# A nanobody against a bacterial YdhG-like protein, mutation by mutation

The surface this nanobody covers runs from an alanine-rich helix, across strands and loops bearing methionines and aromatic rings, to a short polar loop. It belongs to our target, a bacterial YdhG-like domain-containing protein. All structures and binding outcomes here are computed predictions, with nothing measured at the bench.

Target sequence: MSAEVAAYIAALLPAFRDAALTLRAEIAALLPDHIECMSYAMPGFRAPGKAGKMVVGYAAFKHHLGLYPHSGSIIPQINCAPFKTSRSGVLFTPDSPLPPALIEQIIRARQRELAKPAAK

Starting nanobody: QWQLVESGGGLVQAGGSLRLSCTASGFDVEDYIMAWYRQTAGNEREWVAFINQYDITTYAKSVKGRFTISRDNAKNTVYLQMNSLKPEDTAVYYCATNGLDKDGNIHAHWGQGTPVTVSS

A model of the two together, with the target as the first chain:
Amino acid sequence: MSAEVAAYIAALLPAFRDAALTLRAEIAALLPDHIECMSYAMPGFRAPGKAGKMVVGYAAFKHHLGLYPHSGSIIPQINCAPFKTSRSGVLFTPDSPLPPALIEQIIRARQRELAKPAAK
Amino acid sequence: QWQLVESGGGLVQAGGSLRLSCTASGFDVEDYIMAWYRQTAGNEREWVAFINQYDITTYAKSVKGRFTISRDNAKNTVYLQMNSLKPEDTAVYYCATNGLDKDGNIHAHWGQGTPVTVSS
């Protein structure tokens, strides 16, 4: 865990901290070769290499957390019910965590998007 | 539209102090994590400090004990009090956040930066 991500998570209220640590661990298991970083003041993981793009990030807000694949095209293609969504992310709470299968679906969709030629 | 405007940078002798300001518009700083970053020529932006929505503050190891981040919600402004400045603190300082628009989309926002030069 990078020092900046650790500091971000440590400053959360206990329930949000636990939810963030659980989500972070699930993402890390799916992306073992990816680089953990803070991007746009939000923790996440980017593809390996100097020019690697962000694959996924997460953030905690006052009343919820969000998972963000760094693209406005991913979440609209995925059935995230019963979780609230926007074009950029899916929202959850400490009491209603995202299912691991949904987290994987979102991450793999972003990876497929990144593998496409830039002309698309 | 969300905007962040930094001010208060300048030239200061080693051992001196500066107070940077970051005034926000379009959103309330009390509802979001607010961060300071800094950048030297040829390098990536480096995290300095953040204050979260619960007023919990955290600092990079290189500035802990010398810098203090704070928030004035009535002025919608975040401050960075920099004391005991060293030449290695010379950088352009940026205020940053990520927040939600009315549709729930996450947006990263950066100010244009305020330069700080610490002479030996």
């Amino acid at each position: 865990m990078s020092a900046e991500v650790a500091a971000y998570i440590a400053a959360l209220l206990p329930a949000f901290r636990d939810a963030a640590l659980t989500l972070r661990a699930e993402i890390a298991a799916l992306l073992p070769d990816h680089i953990e970083c803070m991007s746009y003041a939000m923790p996440g993981f980017r593809a390996p290499g100097k020019a690697g793009k962000m694959v996924v990030g997460y953030a905690a807000f006052k009343h919820h957390l969000g998972l963000y694949p760094h693209s406005g095209s991913i979440i609209p293609q995925i059935n995230c019910a019963p979780f609230k969504t926007s074009r950029s992310g899916v929202l959850f709470t400490p009491d209603s965590p995202l299912p691991p299968a949904l987290i994987e679906q979102i991450i793999r969709a972003r990876q497929r998007e990144l593998a496409k030629p830039a002309a698309k | 539209q969300w905007q962040l405007v930094e001010s208060g940078g300048g030239l200061v002798q080693a051992g001196g102090s500066l107070r940077l300001s970051c005034t926000a518009s379009g959103f309330d700083v009390e509802d979001y994590i607010m961060a300071w970053y800094r950048q030297t020529a040829g390098n990536e932006r480096e995290w300095v400090a953040f204050i979260n929505q619960y007023d919990i503050t955290t600092y990079a190891k290189s500035v802990k004990g010398r810098f203090t981040i704070s928030r004035d919600n009535a002025k919608n402004t975040v401050y960075l009090q920099m004391n005991s400045l060293k030449p290695e603190d010379t950088a352009v300082y940026y205020c940053a956040t990520n927040g939600l628009d009315k549709d729930g989309n996450i947006h990263a926002h950066w100010g244009q930066g305020t330069p700080v030069t610490v002479s030996s």

Numbering is sequential along each chain, with no antibody scheme, and residues belong to the nanobody unless marked as the target's. Each candidate is made from, and compared with, the working design, meaning the best so far.

## The helix face and the CDR3 contacts

The first candidate combines p.Ile33Trp and p.Phe50Trp, in the binding loops CDR1 and CDR2. Both original residues rest against target Tyr8, on the helix. Predicted affinity is lower, and no reliable binding pose emerges. Two tryptophans may be too bulky here, though neither can be blamed individually.

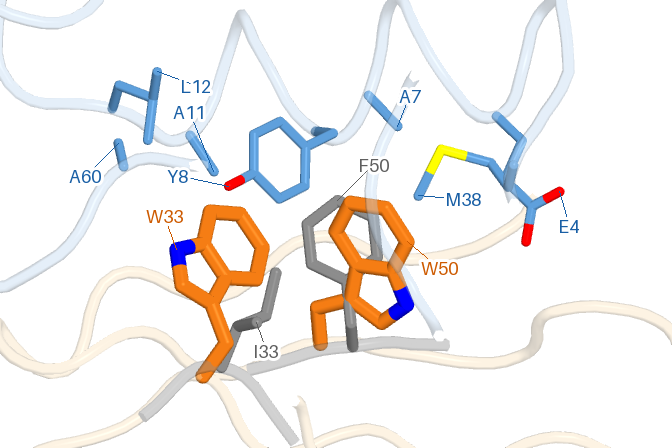
Mutations p.Phe50Trp and p.Ile33Trp near target Tyr8 and Ala11, with old side chains gray, new ones orange and target residues blue. Here and below, any dashes link polar atoms that lie close in one sampled model; a bond that most other predictions lack is treated as absent in the text.

Next come p.Tyr54Asp, p.Asn98Asp and p.Ile106Pro. Tyr54 touches target Leu13, while in CDR3 Asn98 hydrogen-bonds to the backbone of target Tyr40 and Ala41. Ile106 sits against target Met42 and Tyr68, its backbone bonded to target Ser88. This candidate is predicted to bind far worse and cannot be placed with confidence. Losing hydrogen-bond donors at positions 98 and 106 may contribute.

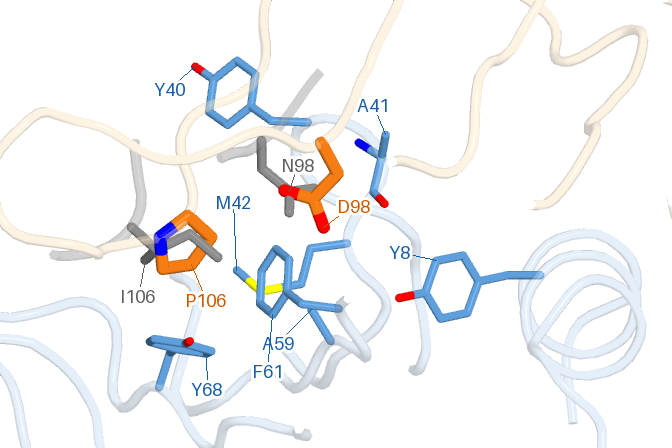
Mutations p.Asn98Asp and p.Ile106Pro with target Tyr40, Ala41, Met42 and Tyr68.

Taken alone, p.Ile106Pro changes that same contact with target Met42, Tyr68 and Ser88. It is expected to hurt. Proline keeps the packing but loses the backbone bond, probably because it has no amide hydrogen. Elsewhere, Tyr32 and Gln53 lose contacts with target Phe61, and Trp110 leaves target Tyr40.

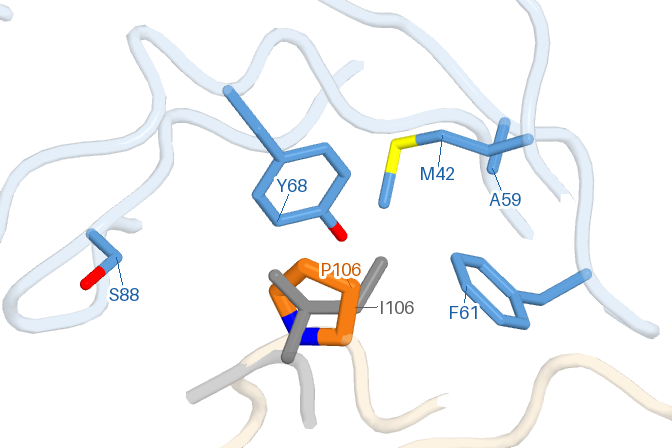
Mutation p.Ile106Pro beside target Met42, Tyr68 and Ser88.

One residue away, p.Asn105Tyr replaces an amide that hydrogen-bonds to target Ser86 and the backbone of target Arg87 and Ser88. The result is a poorer predicted binder with an uncertain pose. A large ring probably cannot reproduce asparagine's compact bonding to this loop.

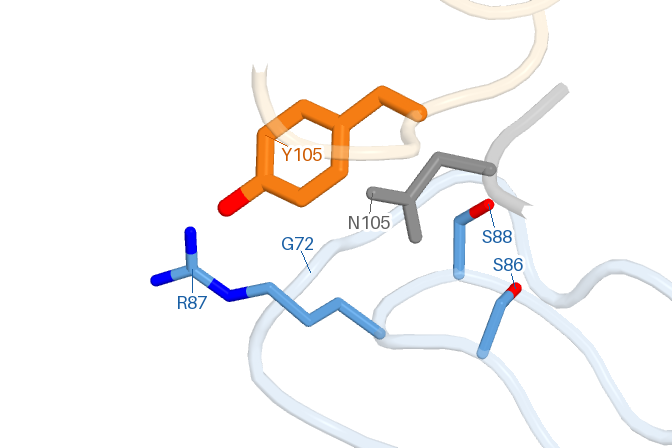
Mutation p.Asn105Tyr beside target Ser86, Arg87 and Ser88.

Another candidate carries p.Asp31Trp, p.Ile56Trp and p.Asn98Leu. Asp31 grazes target Lys62, Ile56 lies on target Ala11, and Asn98 bonds to the backbone of target Tyr40 and Ala41. Predicted affinity is much lower. With no dependable pose to inspect, added bulk and lost hydrogen bonding are both plausible causes.

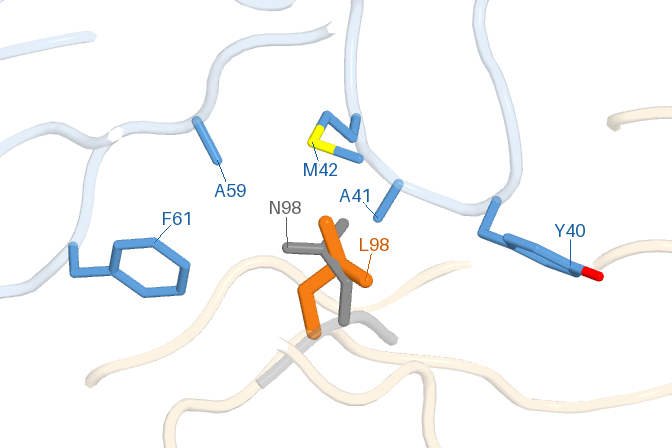
Mutation p.Asn98Leu among target Tyr40, Ala41 and Met42.

## Around target Ala11 and Phe61

With p.Ile56Leu, the side chain on target Ala11 keeps its size but branches differently. This candidate is probably a poorer predicted binder. Leucine still reaches that alanine, but Leu100 loses contact with target Phe61, hinting that a change of shape here can shift the wider fit.

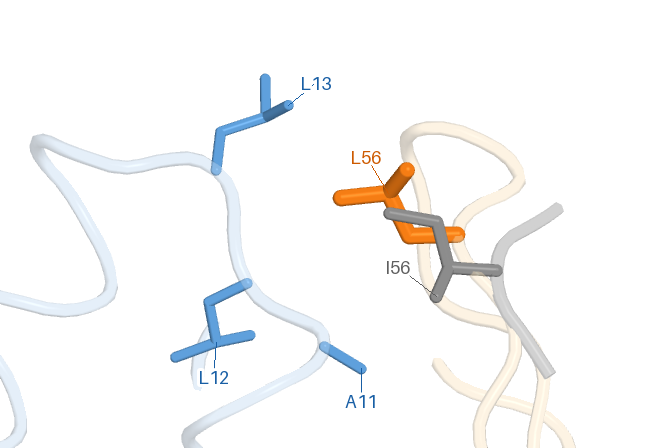
Mutation p.Ile56Leu near target Ala11, Leu12 and Leu13.

The pair p.Phe50Pro and p.Leu100Gly replaces side chains that lean on target Tyr8 and Phe61, respectively. It is predicted to bind much more weakly, with no trustworthy pose. Both mutations remove hydrophobic surface, and proline may also distort the nanobody's backbone. The starting sequence remains the working design.

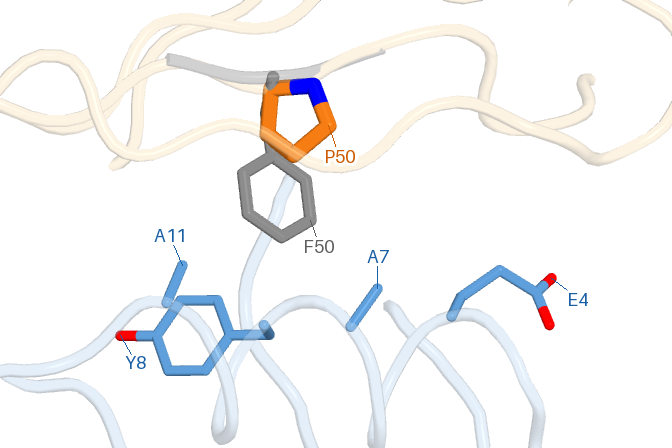
Mutation p.Phe50Pro, overlaid on the earlier design's pose, with target Ala7, Tyr8 and Ala11.

The next candidate joins p.Ile33Phe with p.Gly104Leu. Ile33 contacts target Tyr8, and Gly104 makes a backbone hydrogen bond to target Ser86. Predicted affinity is much higher, and this becomes the working design. Phe33 stays on target Tyr8, while Leu104 keeps the backbone bond and adds packing against target Lys84 and Leu91. Either the aromatic pairing or the added hydrophobic contact could explain the gain.

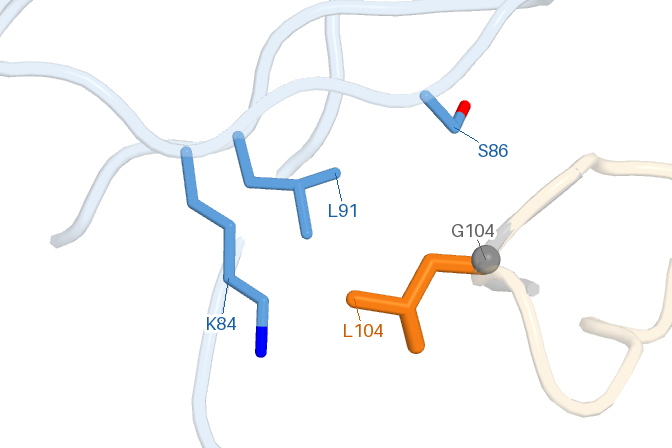
Mutation p.Gly104Leu with target Lys84, Ser86 and Leu91.

In CDR2, p.Tyr54Asp swaps the ring on target Leu13 for a small acid. Predicted affinity is essentially unchanged, so Tyr54 stays. Aspartate still touches target Leu13. Phe33 and Asn52 gain packing on target Ala11, as does Tyr37 on target Ala41, while Gln53 loses its bond to target Ala60. These shifts may cancel out.

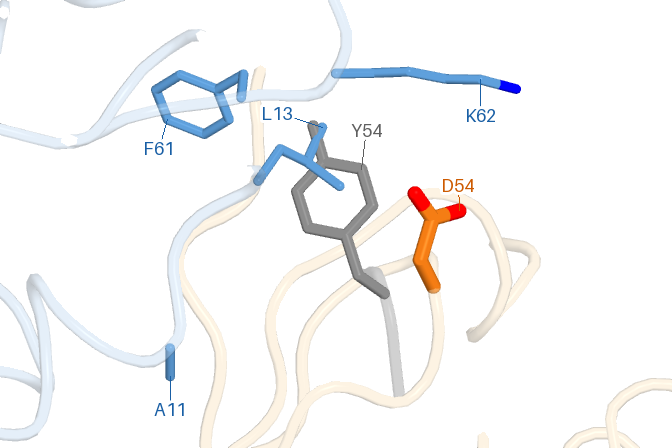
Mutation p.Tyr54Asp near target Leu13, Phe61 and Lys62.

## Backbone hydrogen bonds and their surroundings

Now p.Ile106Pro is applied to the updated working design, where Ile106 touches target Met42, Phe61 and Tyr68 and bonds to target Ser88. The candidate is predicted to bind far worse. Proline loses both the bond and the contact with target Phe61, which Tyr32 also leaves. Asn105 gains a bond to target Ser88, apparently too little to compensate.

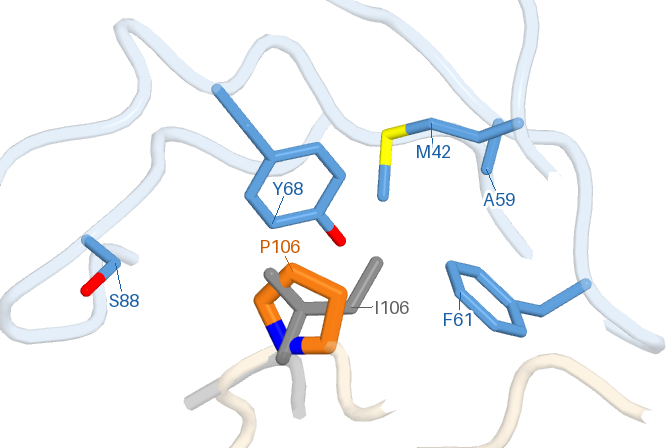
Mutation p.Ile106Pro among target Met42, Phe61, Tyr68 and Ser88.

The mutation p.Asn52Ser shortens a side chain that hydrogen-bonds to the backbone of target Ala11. It yields a better predicted binder and is carried forward. Serine keeps the bond and also packs on that alanine, as does Phe33, while Thr58 gains a bond to the backbone of target Ala7. The smaller residue may let CDR2 settle closer to the helix.

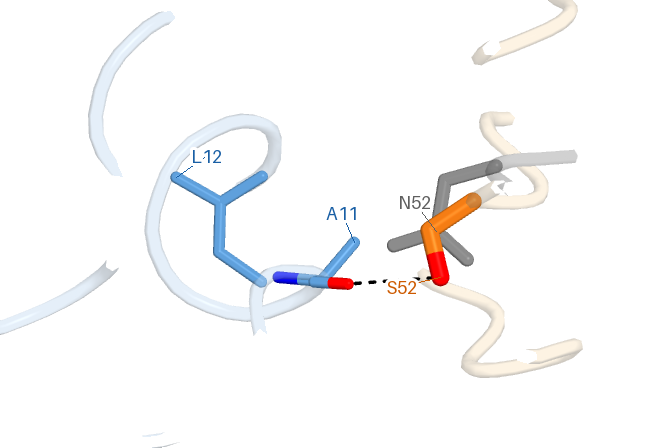
Mutation p.Asn52Ser beside target Ala11 and Leu12.

In CDR3, p.Ala108Gly removes a methyl group resting on target Tyr40. This candidate is predicted to bind more tightly and becomes the working design. Glycine only brushes the ring, so the contacts do not explain the gain. Extra backbone freedom is one possibility.

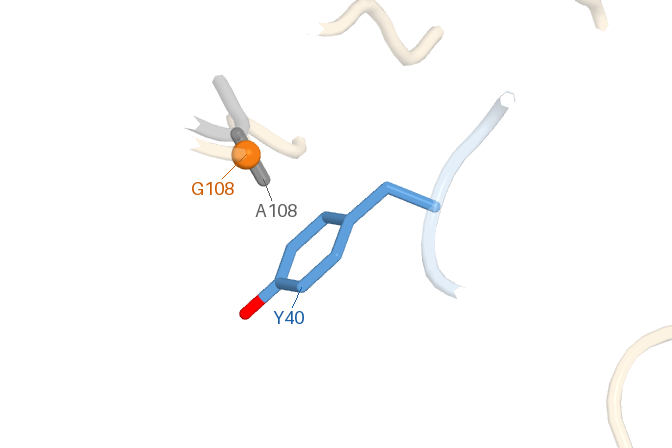
Mutation p.Ala108Gly next to target Tyr40.

The charge reversal p.Lys102Glu affects a CDR3 residue with no persistent target contact. Predicted affinity is lower. Glutamate makes no steady contact either, so any cause is presumably indirect, perhaps longer-range electrostatics or loop shape.

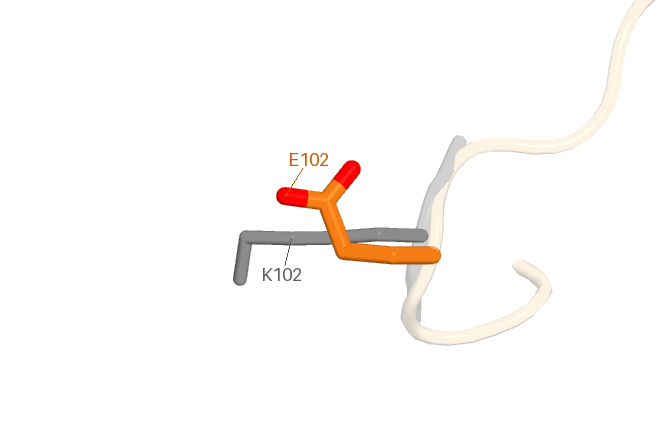
Mutation p.Lys102Glu, with no target residue near enough to draw.

## CDR2 and the target's aromatic rings

One candidate combines p.Phe50Asn, p.Gln53Ser and p.Asn105Gly. Phe50 now covers target Ala7, Tyr8 and Met38, Gln53 bonds to the backbone of target Ala60 and Phe61, and Asn105 engages target Ser86 through Ser88. It is a far poorer predicted binder. All three replacements hardly reach the target, and Leu104 loses its bond to target Ser86. New contacts, including Tyr37 with target Glu4, seem unable to offset losses across so much of the interface.

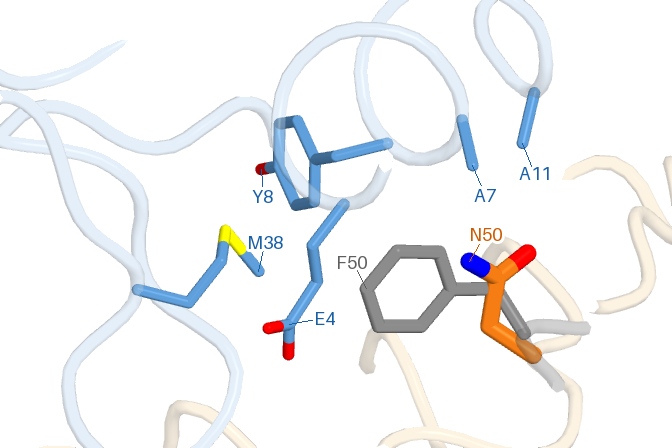
Mutation p.Phe50Asn facing target Ala7, Tyr8, Ala11 and Met38.

With p.Ile56Phe, a ring replaces the branched side chain on target Ala11. Predicted affinity is much lower, even though phenylalanine keeps that contact and adds target Leu12 and Leu13. The contacts alone do not explain this. Together with the leucine result, it suggests that isoleucine's particular shape suits the site.

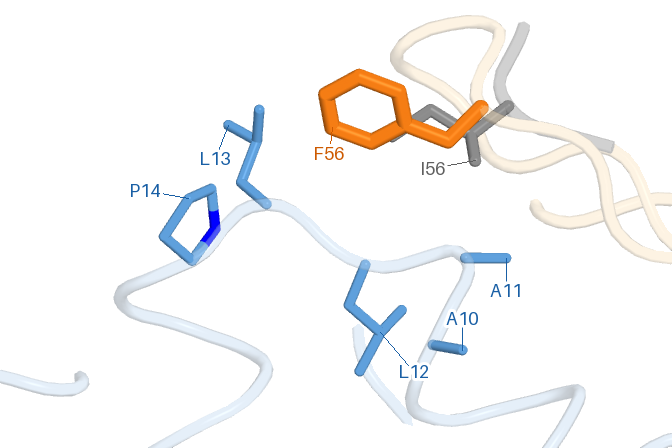
Mutation p.Ile56Phe alongside target Ala11, Leu12 and Leu13.

The mutation p.Leu100Tyr puts a ring where leucine meets target Phe61. This candidate is predicted to bind more weakly. Tyrosine keeps that contact and reaches target His64, but Gln53 stops packing on target Phe61 and Leu104 leaves target Lys84. The larger residue may displace its neighbors, and the working design keeps leucine.

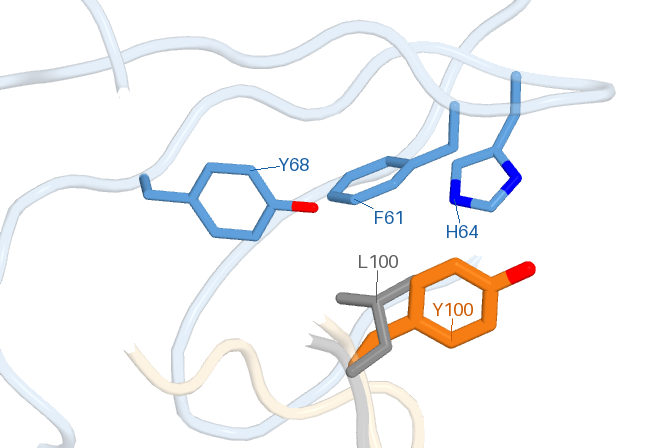
Mutation p.Leu100Tyr with target Phe61, His64 and Tyr68.

## CDR3 around target Met42

Next, p.Phe33Leu, p.Asn98Val and p.Ile106Pro arrive together. Phe33 sits on target Tyr8 and Ala11, and Asn98 now only skims target Ser39 through Met42 and Phe61. Ile106 contacts target Met42, Phe61, Tyr68 and Ser88. Predicted affinity is about the same, and the working design stands. Leu33 retains only target Tyr8 and Pro106 only target Tyr68, but Val98 packs against target Ala41 and Met42. That nonpolar contact may offset the cost of proline.

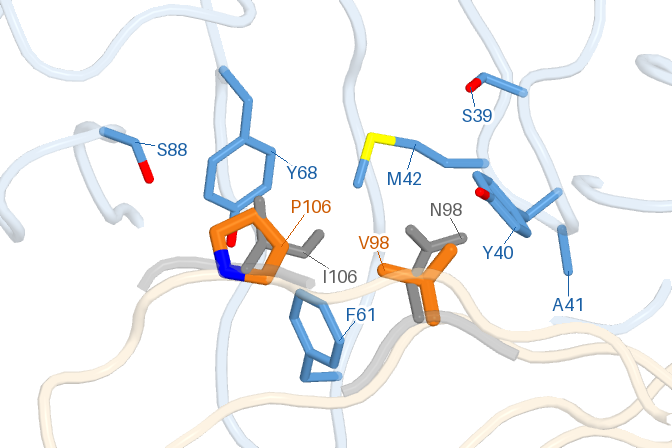
Mutations p.Asn98Val and p.Ile106Pro near target Ala41, Met42 and Tyr68.

A related candidate changes the same residues, with the same initial contacts, through p.Phe33Leu, p.Asn98Asp and p.Ile106Pro. It is predicted to bind worse. Asp98 also lies against target Ala41 and Met42, while Tyr54 gains target Phe16 and Ile56 gains target Leu13. Only position 98 separates these two candidates, suggesting that this nonpolar spot accepts valine more readily than a charge.

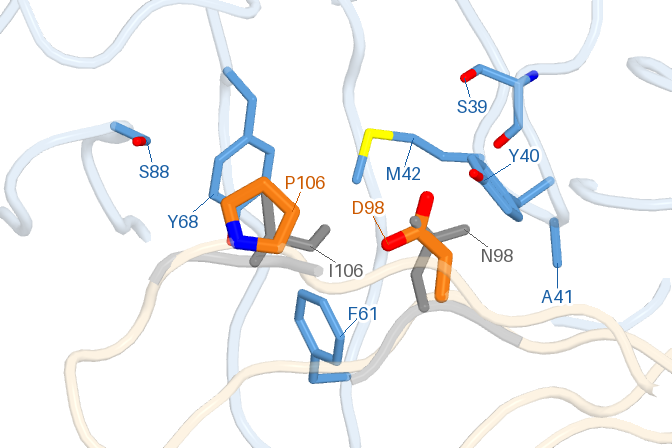
Mutations p.Asn98Asp and p.Ile106Pro near target Ala41, Met42 and Tyr68.

Within CDR3, a candidate combines p.Gly99Ile, p.Leu104Gly and p.Ile106Leu. Gly99 has no lasting target contact, Leu104 rests on target Lys84 and Leu91, and Ile106 lies against target Met42, Phe61 and Tyr68. Predicted affinity is higher, and all three mutations are kept. Leu106 preserves the packing and the bond to target Ser88. Gly104 gives up its packing but still bonds to target Ser86, and Ile99 finds no steady target partner. No new contact explains the gain, which may reflect a better-shaped loop.

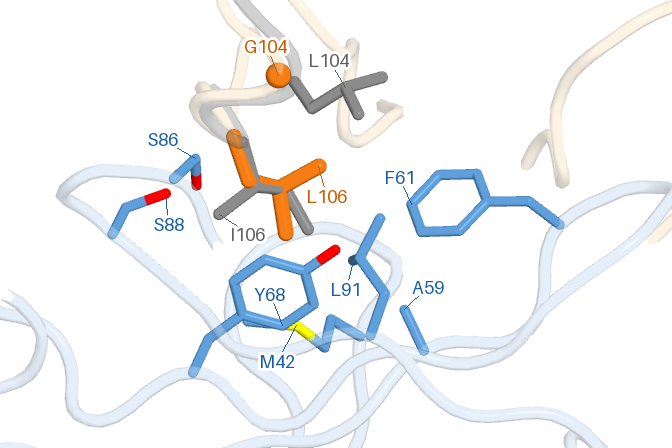
Mutations p.Ile106Leu and p.Leu104Gly with target Met42, Phe61, Tyr68, Ser86 and Ser88.

## The whole interface

That last candidate is the best of the series, with a confidently modelled interface and far higher predicted affinity than the start. It carries p.Ile33Phe, p.Asn52Ser, p.Gly99Ile, p.Ile106Leu and p.Ala108Gly.

Final nanobody: QWQLVESGGGLVQAGGSLRLSCTASGFDVEDYFMAWYRQTAGNEREWVAFISQYDITTYAKSVKGRFTISRDNAKNTVYLQMNSLKPEDTAVYYCATNILDKDGNLHGHWGQGTPVTVSS

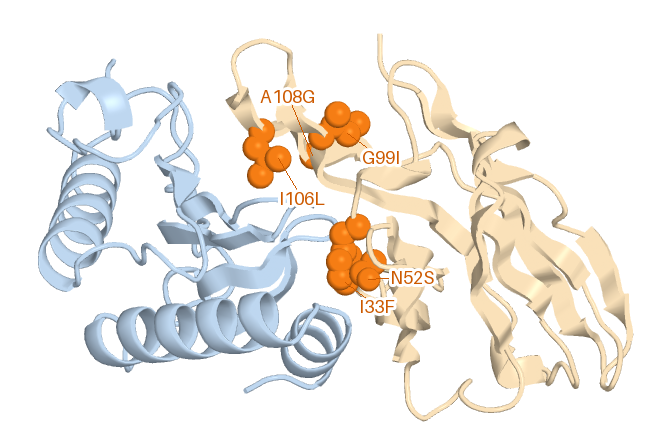
The final complex, with the target pale blue, the nanobody pale orange and side chains that differ from the start as orange spheres.

Along the target's helix, the predictions favor a design with Phe33 and Phe50 against target Tyr8, plus a small hydrogen-bonding Ser52 and a branched Ile56 at target Ala11. Around target Phe61, they favor Leu100 for packing, alongside Gln53 bonding to the target's backbone. The framework contributes aromatic contacts too, with Trp47 on the helix and Tyr37 and Trp110 on target Tyr40.

In CDR3, the favored pattern is an uncharged residue at 98, asparagine at 105 for the polar loop, and glycine at 108. Position 106 suits leucine or isoleucine, which can cover target Met42, Phe61 and Tyr68 while bonding through the backbone to target Ser88. Positions 54 and 104 appear more forgiving.

The predictions argue against the rings tried at 56, 100 and 105, paired tryptophans at 33 and 50, glutamate at 102 and, in most backgrounds, proline at 106. They also disfavor stripping several contacting side chains at once. Overall, they favor closely fitted hydrophobic residues and intact backbone hydrogen bonds over side chains that simply touch more of the target.